The target is RTX toxin-activating lysine-acyltransferase from Enterobacterales.

Target sequence: MSEWQQRILPSFELNQFCYYEDEHGHPIAFCNWAFLSEQNRDELLSGERELIHTDWRSGPHIFFPEMIAPFGHGREVARDLRRRVFLPWKGQKACTVRGKLDVQNNRCIRQVQWFFV

Starting antibody Fv, numbered sequentially along each chain: VH: EVQLLESGGGLVQPGGSLRLSCAASGLIIDKYEMTWVRQAPGKGLEWVSGITAYGSYAYYADSVKGRFTISRDNSKNTLYLQMNSLRAEDTAVYYCAKIRNGPYTIDYWGQGTLVTVSS VL: DIQMTQSPSSLSASVGDRVTITCRSSQGTSYFLAWYQQKPEKAPQSLIYAVSYLHSGVPSRFSGSGSGTDFTLTISNLQPEDFATYYCQQAIHYPLTFGGGTKVEIK

In silico complex, binder last:
């Protein structure tokens, strides 16, 4: 199962993504999300396994597999998510996993980040 | 005006087959999950099946799994339900419905088409 | 499967009354909870989504509330056109399931 089939395709099928362009039509940001059961969230956050399509609508817990804003638009994306996309979920806890550089050991480690939408 | 118009219902013998169609107008369905919901005479609402926007995943109630097949043709703006091995308990009005993008509840319902399974 | 238990199954009320219908789910539904209205011999129509948000064109006398497993539809100042059957529905995971319905009848 490719990363595209695991991490991207289900979000398009379920319309659980946002895609942003500049005024000229150039892509500037992308994010997607899954609604996970507690068990699925715990398994995915632990690193025990990868996403499968049946995870994406399995429960109430918000998880962002991809949050990509490489040109400095992260604040605008977060604002749009809170004020428009997740307005019914206002104040609910969400999470993502990101890489953090461990400079002392010259390696990337995974870090769970928790936040509120 | 958004309209979902079901067709293909009728009287059929037990063990028979029917194919329901739902033609959408005033709405392009290719970005939305679509679903079938049925209502037996004098009874409540029962979800039957759903299909994702591009058709990659389909879901079924246990009572119809293996007998019914949901499909869509986005180029014709149409949803289908192939019903095989019909039973008396499948007698119902069948509604086509459009799912909103999050929180995935129904925002538009069709008029319904009656399926009667009787010897 | 998530079971949706709706109460009462029927009620009688007069125009102008405030009525309350409850819906309990067997598991938490978060904000994946809707209410539908169905008049006799008609298809259902969408009333409320995400627990408390009114569908377009729905009068403000309708309101929804609740969290976790317990949800409420309230109709303030009941009007003649509100005599119908009301269904709750969860959409948190498949199969999607409905409450058994609450018939609101004129007293």
């Amino acid at each position: 199962m490719s990363e595209w089939q695991q991490r991207i395709l289900p979000s398009f099928e379920l319309n659980q993504f946002c895609y942003y362009e500049d005024e000229h039509g150039h892509p500037i940001a992308f994010c997607n999300w899954a609604f996970l059961s507690e068990q699925n969230r715990d398994e995915l956050l632990s690193g025990e396994r990868e996403l499968i399509h049946t995870d994406w609508r399995s429960g109430p817990h918000i998880f962002f597999p991809e949050m990509i804003a490489p040109f400095g638009h992260g604040r605008e994306v977060a604002r749009d998510l809170r004020r428009r996309v997740f307005l019914p979920w206002k104040g609910q806890k969400a999470c993502t996993v990101r890489g953090k550089l461990d400079v002392q050991n010259n390696r990337c480690i995974r870090q769970v980040q928790w936040f509120f939408v | 005006e958004v309209q979902l118009l079901e067709s293909g219902g009728g009287l059929v013998q037990p063990g028979g087959s029917l194919r329901l169609s739902c033609a959408a107008s005033g709405l392009i369905i290719d970005k939305y999950e679509m679903t079938w919901v049925r209502q037996a005479p004098g009874k409540g609402l029962e979800w039957v099946s759903g299909i994702t926007a591009y058709g990659s995943y389909a879901y079924y109630a246990d009572s119809v799994k293996g007998r019914f097949t949901i499909s869509r043709d986005n180029s014709k703006n149409t949803l289908y339900l192939q019903m095989n091995s019909l039973r008396a308990e499948d007698t119902a009005v069948y509604y086509c419905a459009k799912i909103r993008n999050g929180p995935y509840t129904i925002d538009y319902w069709g008029q319904g088409t009656l399926v009667t399974v009787s010897s | 499967d998530i079971q949706m238990t709706q109460s009462p199954s029927s009620l009688s009320a007069s125009v102008g009354d405030r009525v309350t219908i409850t819906c309990r789910s067997s598991q938490g539904t978060s904000y994946f909870l809707a209410w539908y209205q169905q008049k006799p011999e008609k298809a259902p129509q969408s009333l409320i989504y995400a627990v408390s948000y009114l569908h377009s064109g729905v009068p403000s006398r309708f309101s929804g509330s609740g969290s976790g497993t317990d949800f409420t539809l309230t109709i303030s100042n009941l009007q003649p056109e509100d005599f119908a059957t009301y269904y709750c529905q969860q959409a948190i995971h498949y199969p999607l399931t409905f409450g058994g319905g609450t018939k609101v009848e004129i007293k």

All structures and binding effects described here are computed predictions, not measurements.

## Round 1: light-chain I92L

The predicted affinity of the I92L variant comes out about even with that of the template, meaning the best design so far, here the starting Fv. In CDR-L3, leucine rests against target G59 and P60 just as isoleucine does, so this loop seems indifferent to where the side chain branches. The template keeps isoleucine.

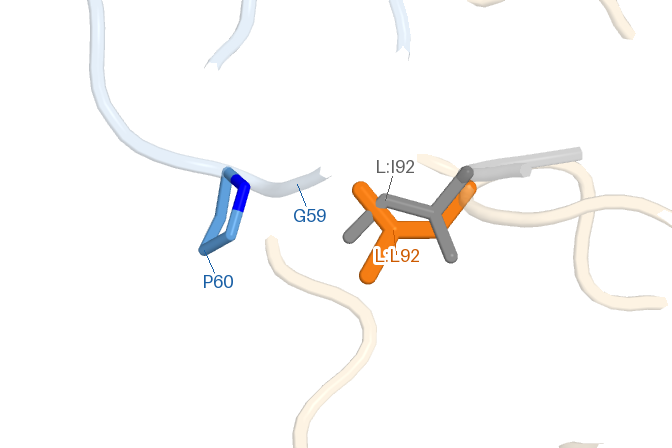
Light-chain I92L beside target G59 and P60, with the old side chain in gray, the new one in orange and target residues in blue. In every panel, a dashed line is a polar contact in that particular model; a bond that most other predictions lack is treated as absent in the text.

## Round 2: heavy-chain K31T

Under K31T, in CDR-H1, modelled binding is essentially unaffected. This position hydrogen-bonds to target N15 through its backbone, which threonine can do as well as lysine. Elsewhere, heavy-chain Y104 loses its hydrogen bond to the target L14 backbone, and light-chain A91 and Y94 lose theirs to target R57, at no evident cost. The mutation is not kept.

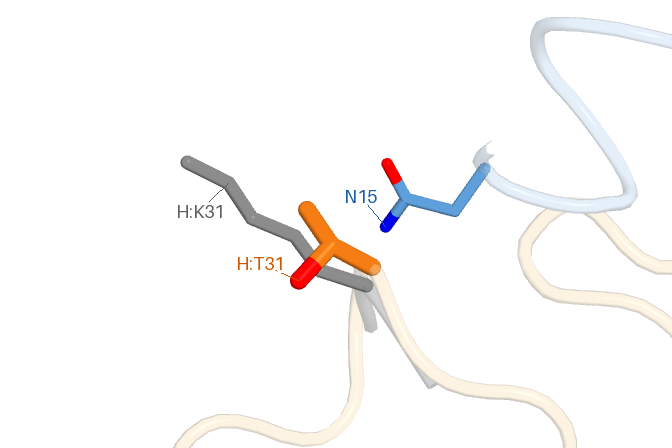
Heavy-chain K31T beside target N15.

## Round 3: heavy-chain Y57F

With Y57F in place, predicted binding falls. The CDR-H2 tyrosine lies against target P10, E13 and H53, whereas the variant cannot be placed reliably on the target. Only a hydroxyl is removed, which suggests that this partly polar patch prefers a ring with a polar group. Tyrosine stays.

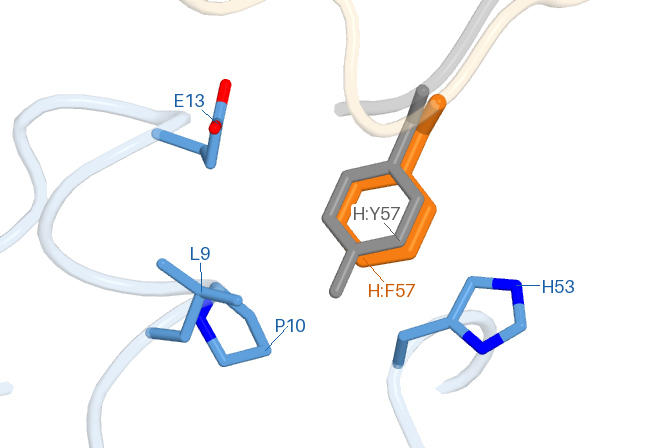
Heavy-chain Y57F with target L9, P10, E13 and H53.

## Round 4: heavy-chain S56D

The computed affinity of the S56D variant comes out far behind the template's. The CDR-H2 serine touches target E13 and hydrogen-bonds to it. The variant has no dependable bound model, but aspartate would put one carboxylate beside another, so charge repulsion is a likely cause. The mutation is dropped.

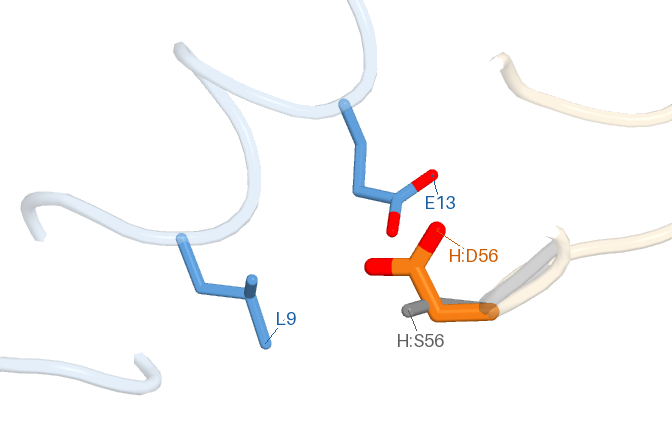
Heavy-chain S56D, laid onto the template's pose, with target L9 and E13.

## Round 5: heavy-chain N101P

Under N101P, binding to the target is predicted to be better. In CDR-H3, proline gives up asparagine's hydrogen bond to target N15 while staying in contact with it. Other contacts shift: heavy-chain A53 now touches target E13, heavy-chain Y54 reaches target L9, and light-chain Y31 trades target P88 for Q92. Heavy-chain Y57 leaves target E13, and heavy-chain Y104 loses its bond to the target L14 backbone.

Proline restricts the backbone and may hold the loop in a shape that seats the whole Fv better. This variant becomes the template.

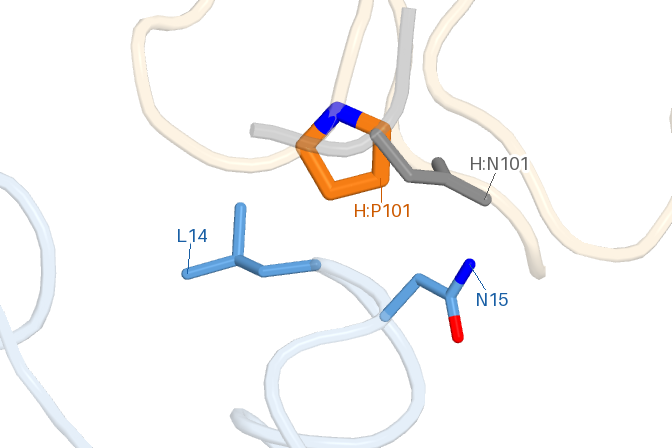
Heavy-chain N101P with target L14 and N15.

## Round 6: heavy-chain Y54F

With Y54F in place, expected binding stays about level. Phenylalanine keeps this CDR-H2 position against target F12 and E13, with its backbone hydrogen bond to E13 intact. Contact with target L9 goes, as do the backbone bonds from heavy-chain A53 to target E13. The hydroxyl appears dispensable here, but removing it brings no gain, so tyrosine remains.

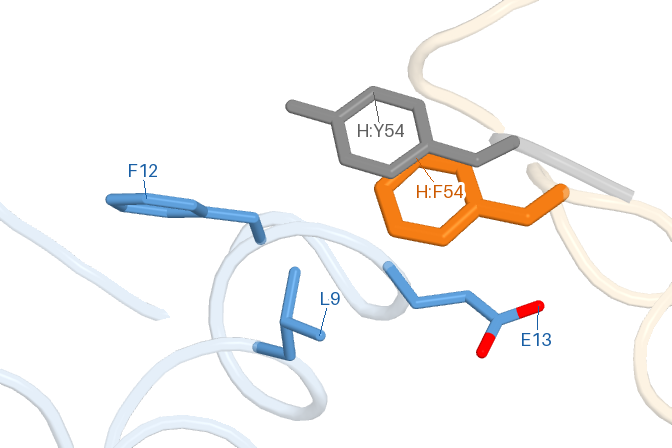
Heavy-chain Y54F with target L9, F12 and E13.

## Round 7: heavy-chain Y104K

Set against the template, the Y104K variant comes out behind in predicted affinity. The CDR-H3 tyrosine hydrogen-bonds to target Q16 and nestles against Q16, F35 and R57. Lysine retains the Q16 bond and adds bonds to the target L14 backbone and, through its own backbone, to R57, but it no longer touches F35. Light-chain F32 also loses target P60, and heavy-chain Y54 loses target L9. Extra hydrogen bonds apparently cannot make up for the ring's packing, and the template is unchanged.

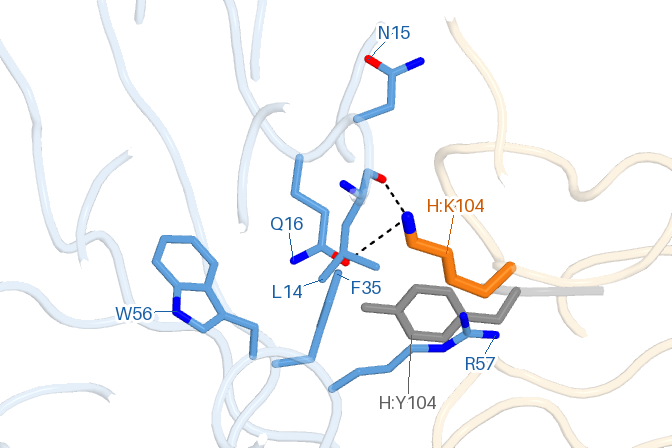
Heavy-chain Y104K among target L14, N15, Q16, F35, W56 and R57.

## Round 8: heavy-chain Y54R

Under Y54R, modelled binding is far worse. Tyrosine covers target L9, F12 and E13, while the arginine variant yields no trustworthy arrangement of the complex. Although arginine could in principle pair with E13, the tolerance of phenylalanine suggests that what counts is an aromatic ring against the hydrophobic L9 and F12. The mutation is discarded.

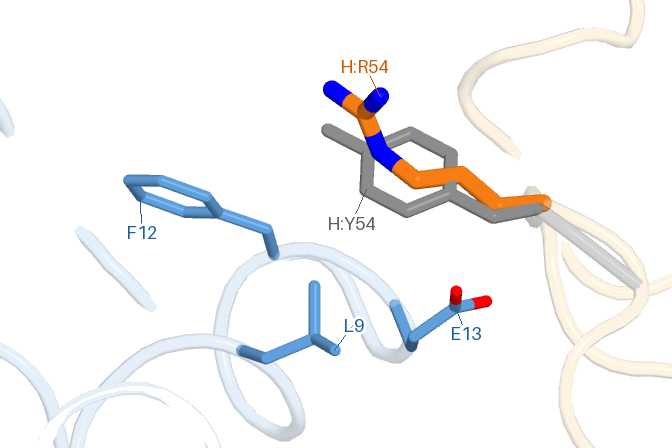
Heavy-chain Y54R with target L9, F12 and E13.

## Round 9: light-chain Y31K

With Y31K in place, predicted binding rises. The CDR-L1 tyrosine touches target W89 and Q92, and lysine keeps only W89. A lysine can lie along a tryptophan ring and interact favorably with its face, but the contacts alone do not explain the gain. The mutation joins heavy-chain N101P in the template.

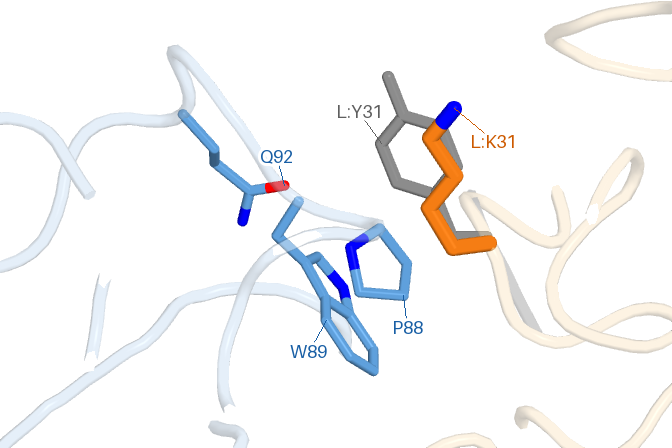
Light-chain Y31K with target P88, W89 and Q92.

## Round 10: heavy-chain T52S

The computed affinity of the T52S variant is roughly even with the new template's. Both residues touch and hydrogen-bond to target E13 from CDR-H2, so the shared hydroxyl seems sufficient without threonine's methyl group. Nearby, heavy-chain G55 and Y57 pick up contacts with target E13, while heavy-chain Y54 loses target L9. Threonine is retained.

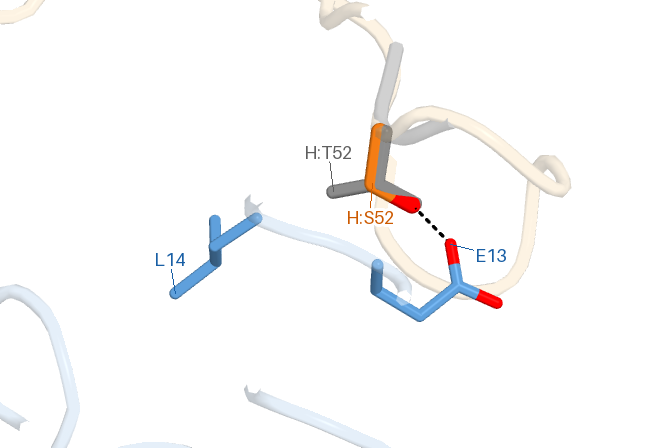
Heavy-chain T52S with target E13 and L14.

## Round 11: light-chain Y94P

Under Y94P, binding is expected to be much worse. The CDR-L3 tyrosine lies against target R57 and hydrogen-bonds to it, whereas proline hardly reaches it. Heavy-chain Y104 also loses its hold on target Q16, and new contacts elsewhere with target R57, S58 and Q92 do not compensate. Since the tyrosine's hydrogen bond disappears harmlessly in round 2, lost ring packing or a distorted loop is the likelier cause. The template keeps tyrosine.

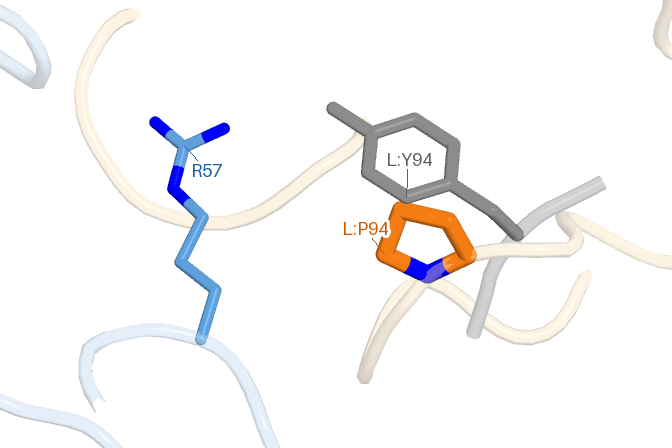
Light-chain Y94P beside target R57.

## Round 12: heavy-chain S56L

With S56L in place, modelled binding holds about level. Leucine forfeits serine's side-chain hydrogen bond to target E13 but keeps the backbone bond and the packing. It also reaches target L9, which heavy-chain Y54 releases. A larger, nonpolar residue therefore fits, supporting the idea that aspartate's problem is its charge. Serine stays.

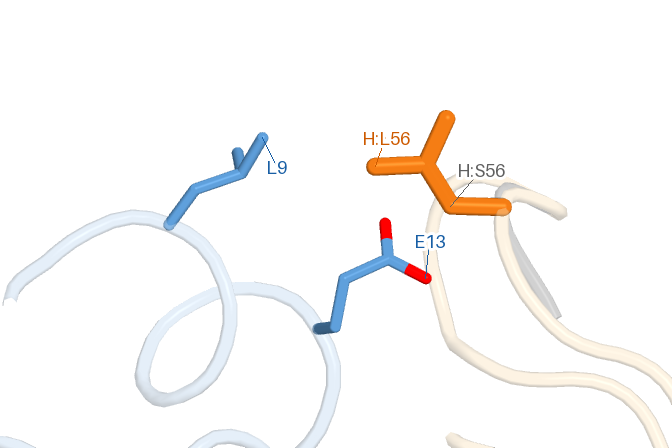
Heavy-chain S56L with target L9 and E13.

## Round 13: light-chain F32Y

The predicted affinity of the F32Y variant trails far behind the template's. The CDR-L1 phenylalanine sits among target F35, P60 and W89, a hydrophobic cluster. The variant's placement is too uncertain to show new contacts, but an added hydroxyl could crowd this site or be buried without a partner. The mutation is rejected.

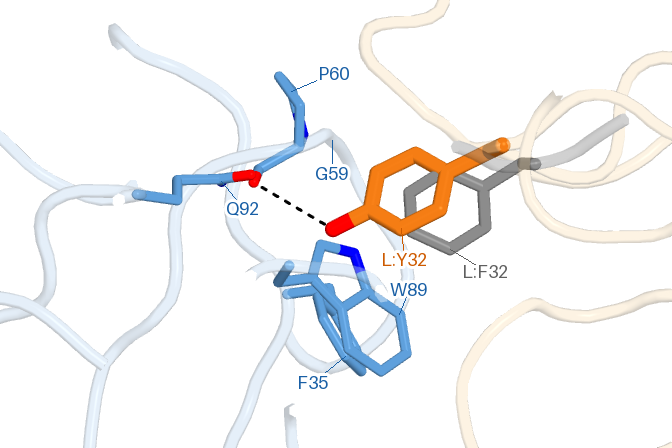
Light-chain F32Y among target F35, G59, P60, W89 and Q92.

## Round 14: heavy-chain Y57H

Under Y57H, computed binding is largely unaffected. Tyrosine in the current template rests on target H53, and histidine keeps that contact and adds a hydrogen bond, while heavy-chain S56 loses some contact with target E13. This fits a preference for a polar ring, although the phenylalanine comparison comes from an earlier template. Histidine is not carried forward.

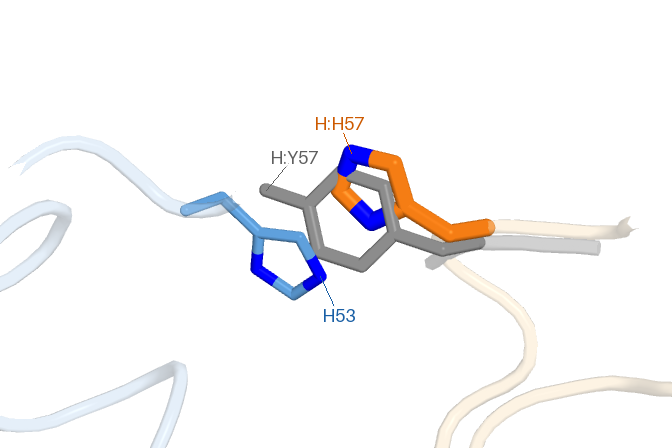
Heavy-chain Y57H beside target H53.

## Round 15: light-chain H55Q

With H55Q in place, predicted binding stays about level. Neither histidine nor glutamine makes a lasting target contact from this CDR-L2 position, which probably explains the indifference. The template is unchanged.

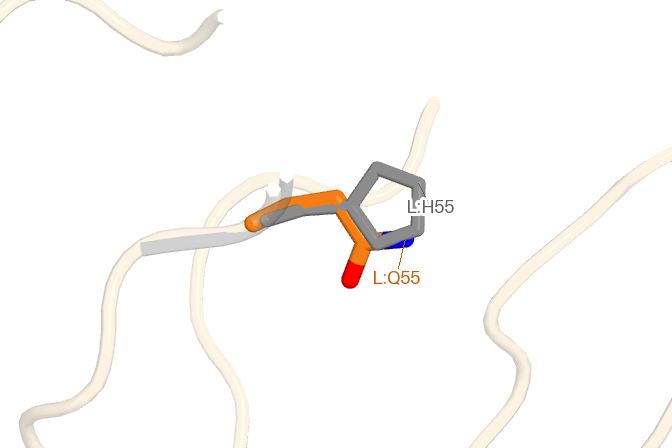
Light-chain H55Q, with no target residue near enough to be drawn.

## What the predictions favor

The best design carries heavy-chain N101P and light-chain Y31K. It is predicted to bind far better than the starting Fv, with moderate confidence in the modelled interface.

Final sequence: VH: EVQLLESGGGLVQPGGSLRLSCAASGLIIDKYEMTWVRQAPGKGLEWVSGITAYGSYAYYADSVKGRFTISRDNSKNTLYLQMNSLRAEDTAVYYCAKIRPGPYTIDYWGQGTLVTVSS VL: DIQMTQSPSSLSASVGDRVTITCRSSQGTSKFLAWYQQKPEKAPQSLIYAVSYLHSGVPSRFSGSGSGTDFTLTISNLQPEDFATYYCQQAIHYPLTFGGGTKVEIK

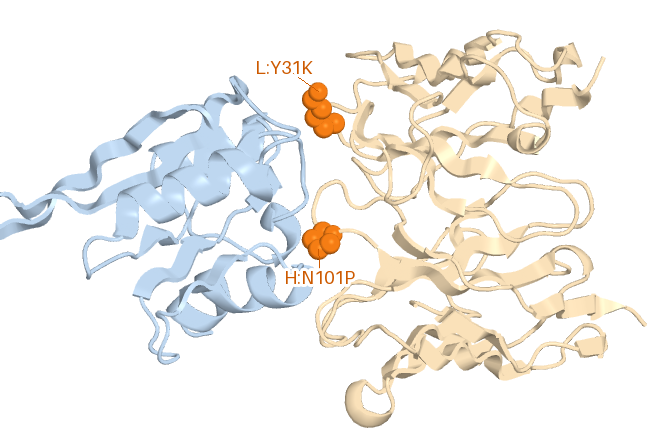
The whole final complex, with the target in pale blue, the binder in pale orange, and heavy-chain P101 and light-chain K31 as orange spheres.

The predictions favor aromatic side chains against the target's hydrophobic patches: tyrosine or phenylalanine at heavy-chain 54 beside target F12, tyrosine at heavy-chain 104 against target F35, and phenylalanine at light-chain 32 among target F35, P60 and W89. Target R57 is held by light-chain Y94, heavy-chain Y104 and a salt bridge from heavy-chain E33, a position left untested.

Around target E13, the models favor CDR-H2 backbone hydrogen bonds, a small hydroxyl residue at heavy-chain 52, and an uncharged residue at heavy-chain 56. They also favor a polar ring at heavy-chain 57 by target H53, proline at heavy-chain 101 by target N15, and lysine at light-chain 31 by target W89.

The changes predicted to weaken binding, and so best avoided, are aspartate at heavy-chain 56, a basic residue replacing the ring at heavy-chain 54 or 104, phenylalanine at heavy-chain 57, proline at light-chain 94, and an added hydroxyl at light-chain 32.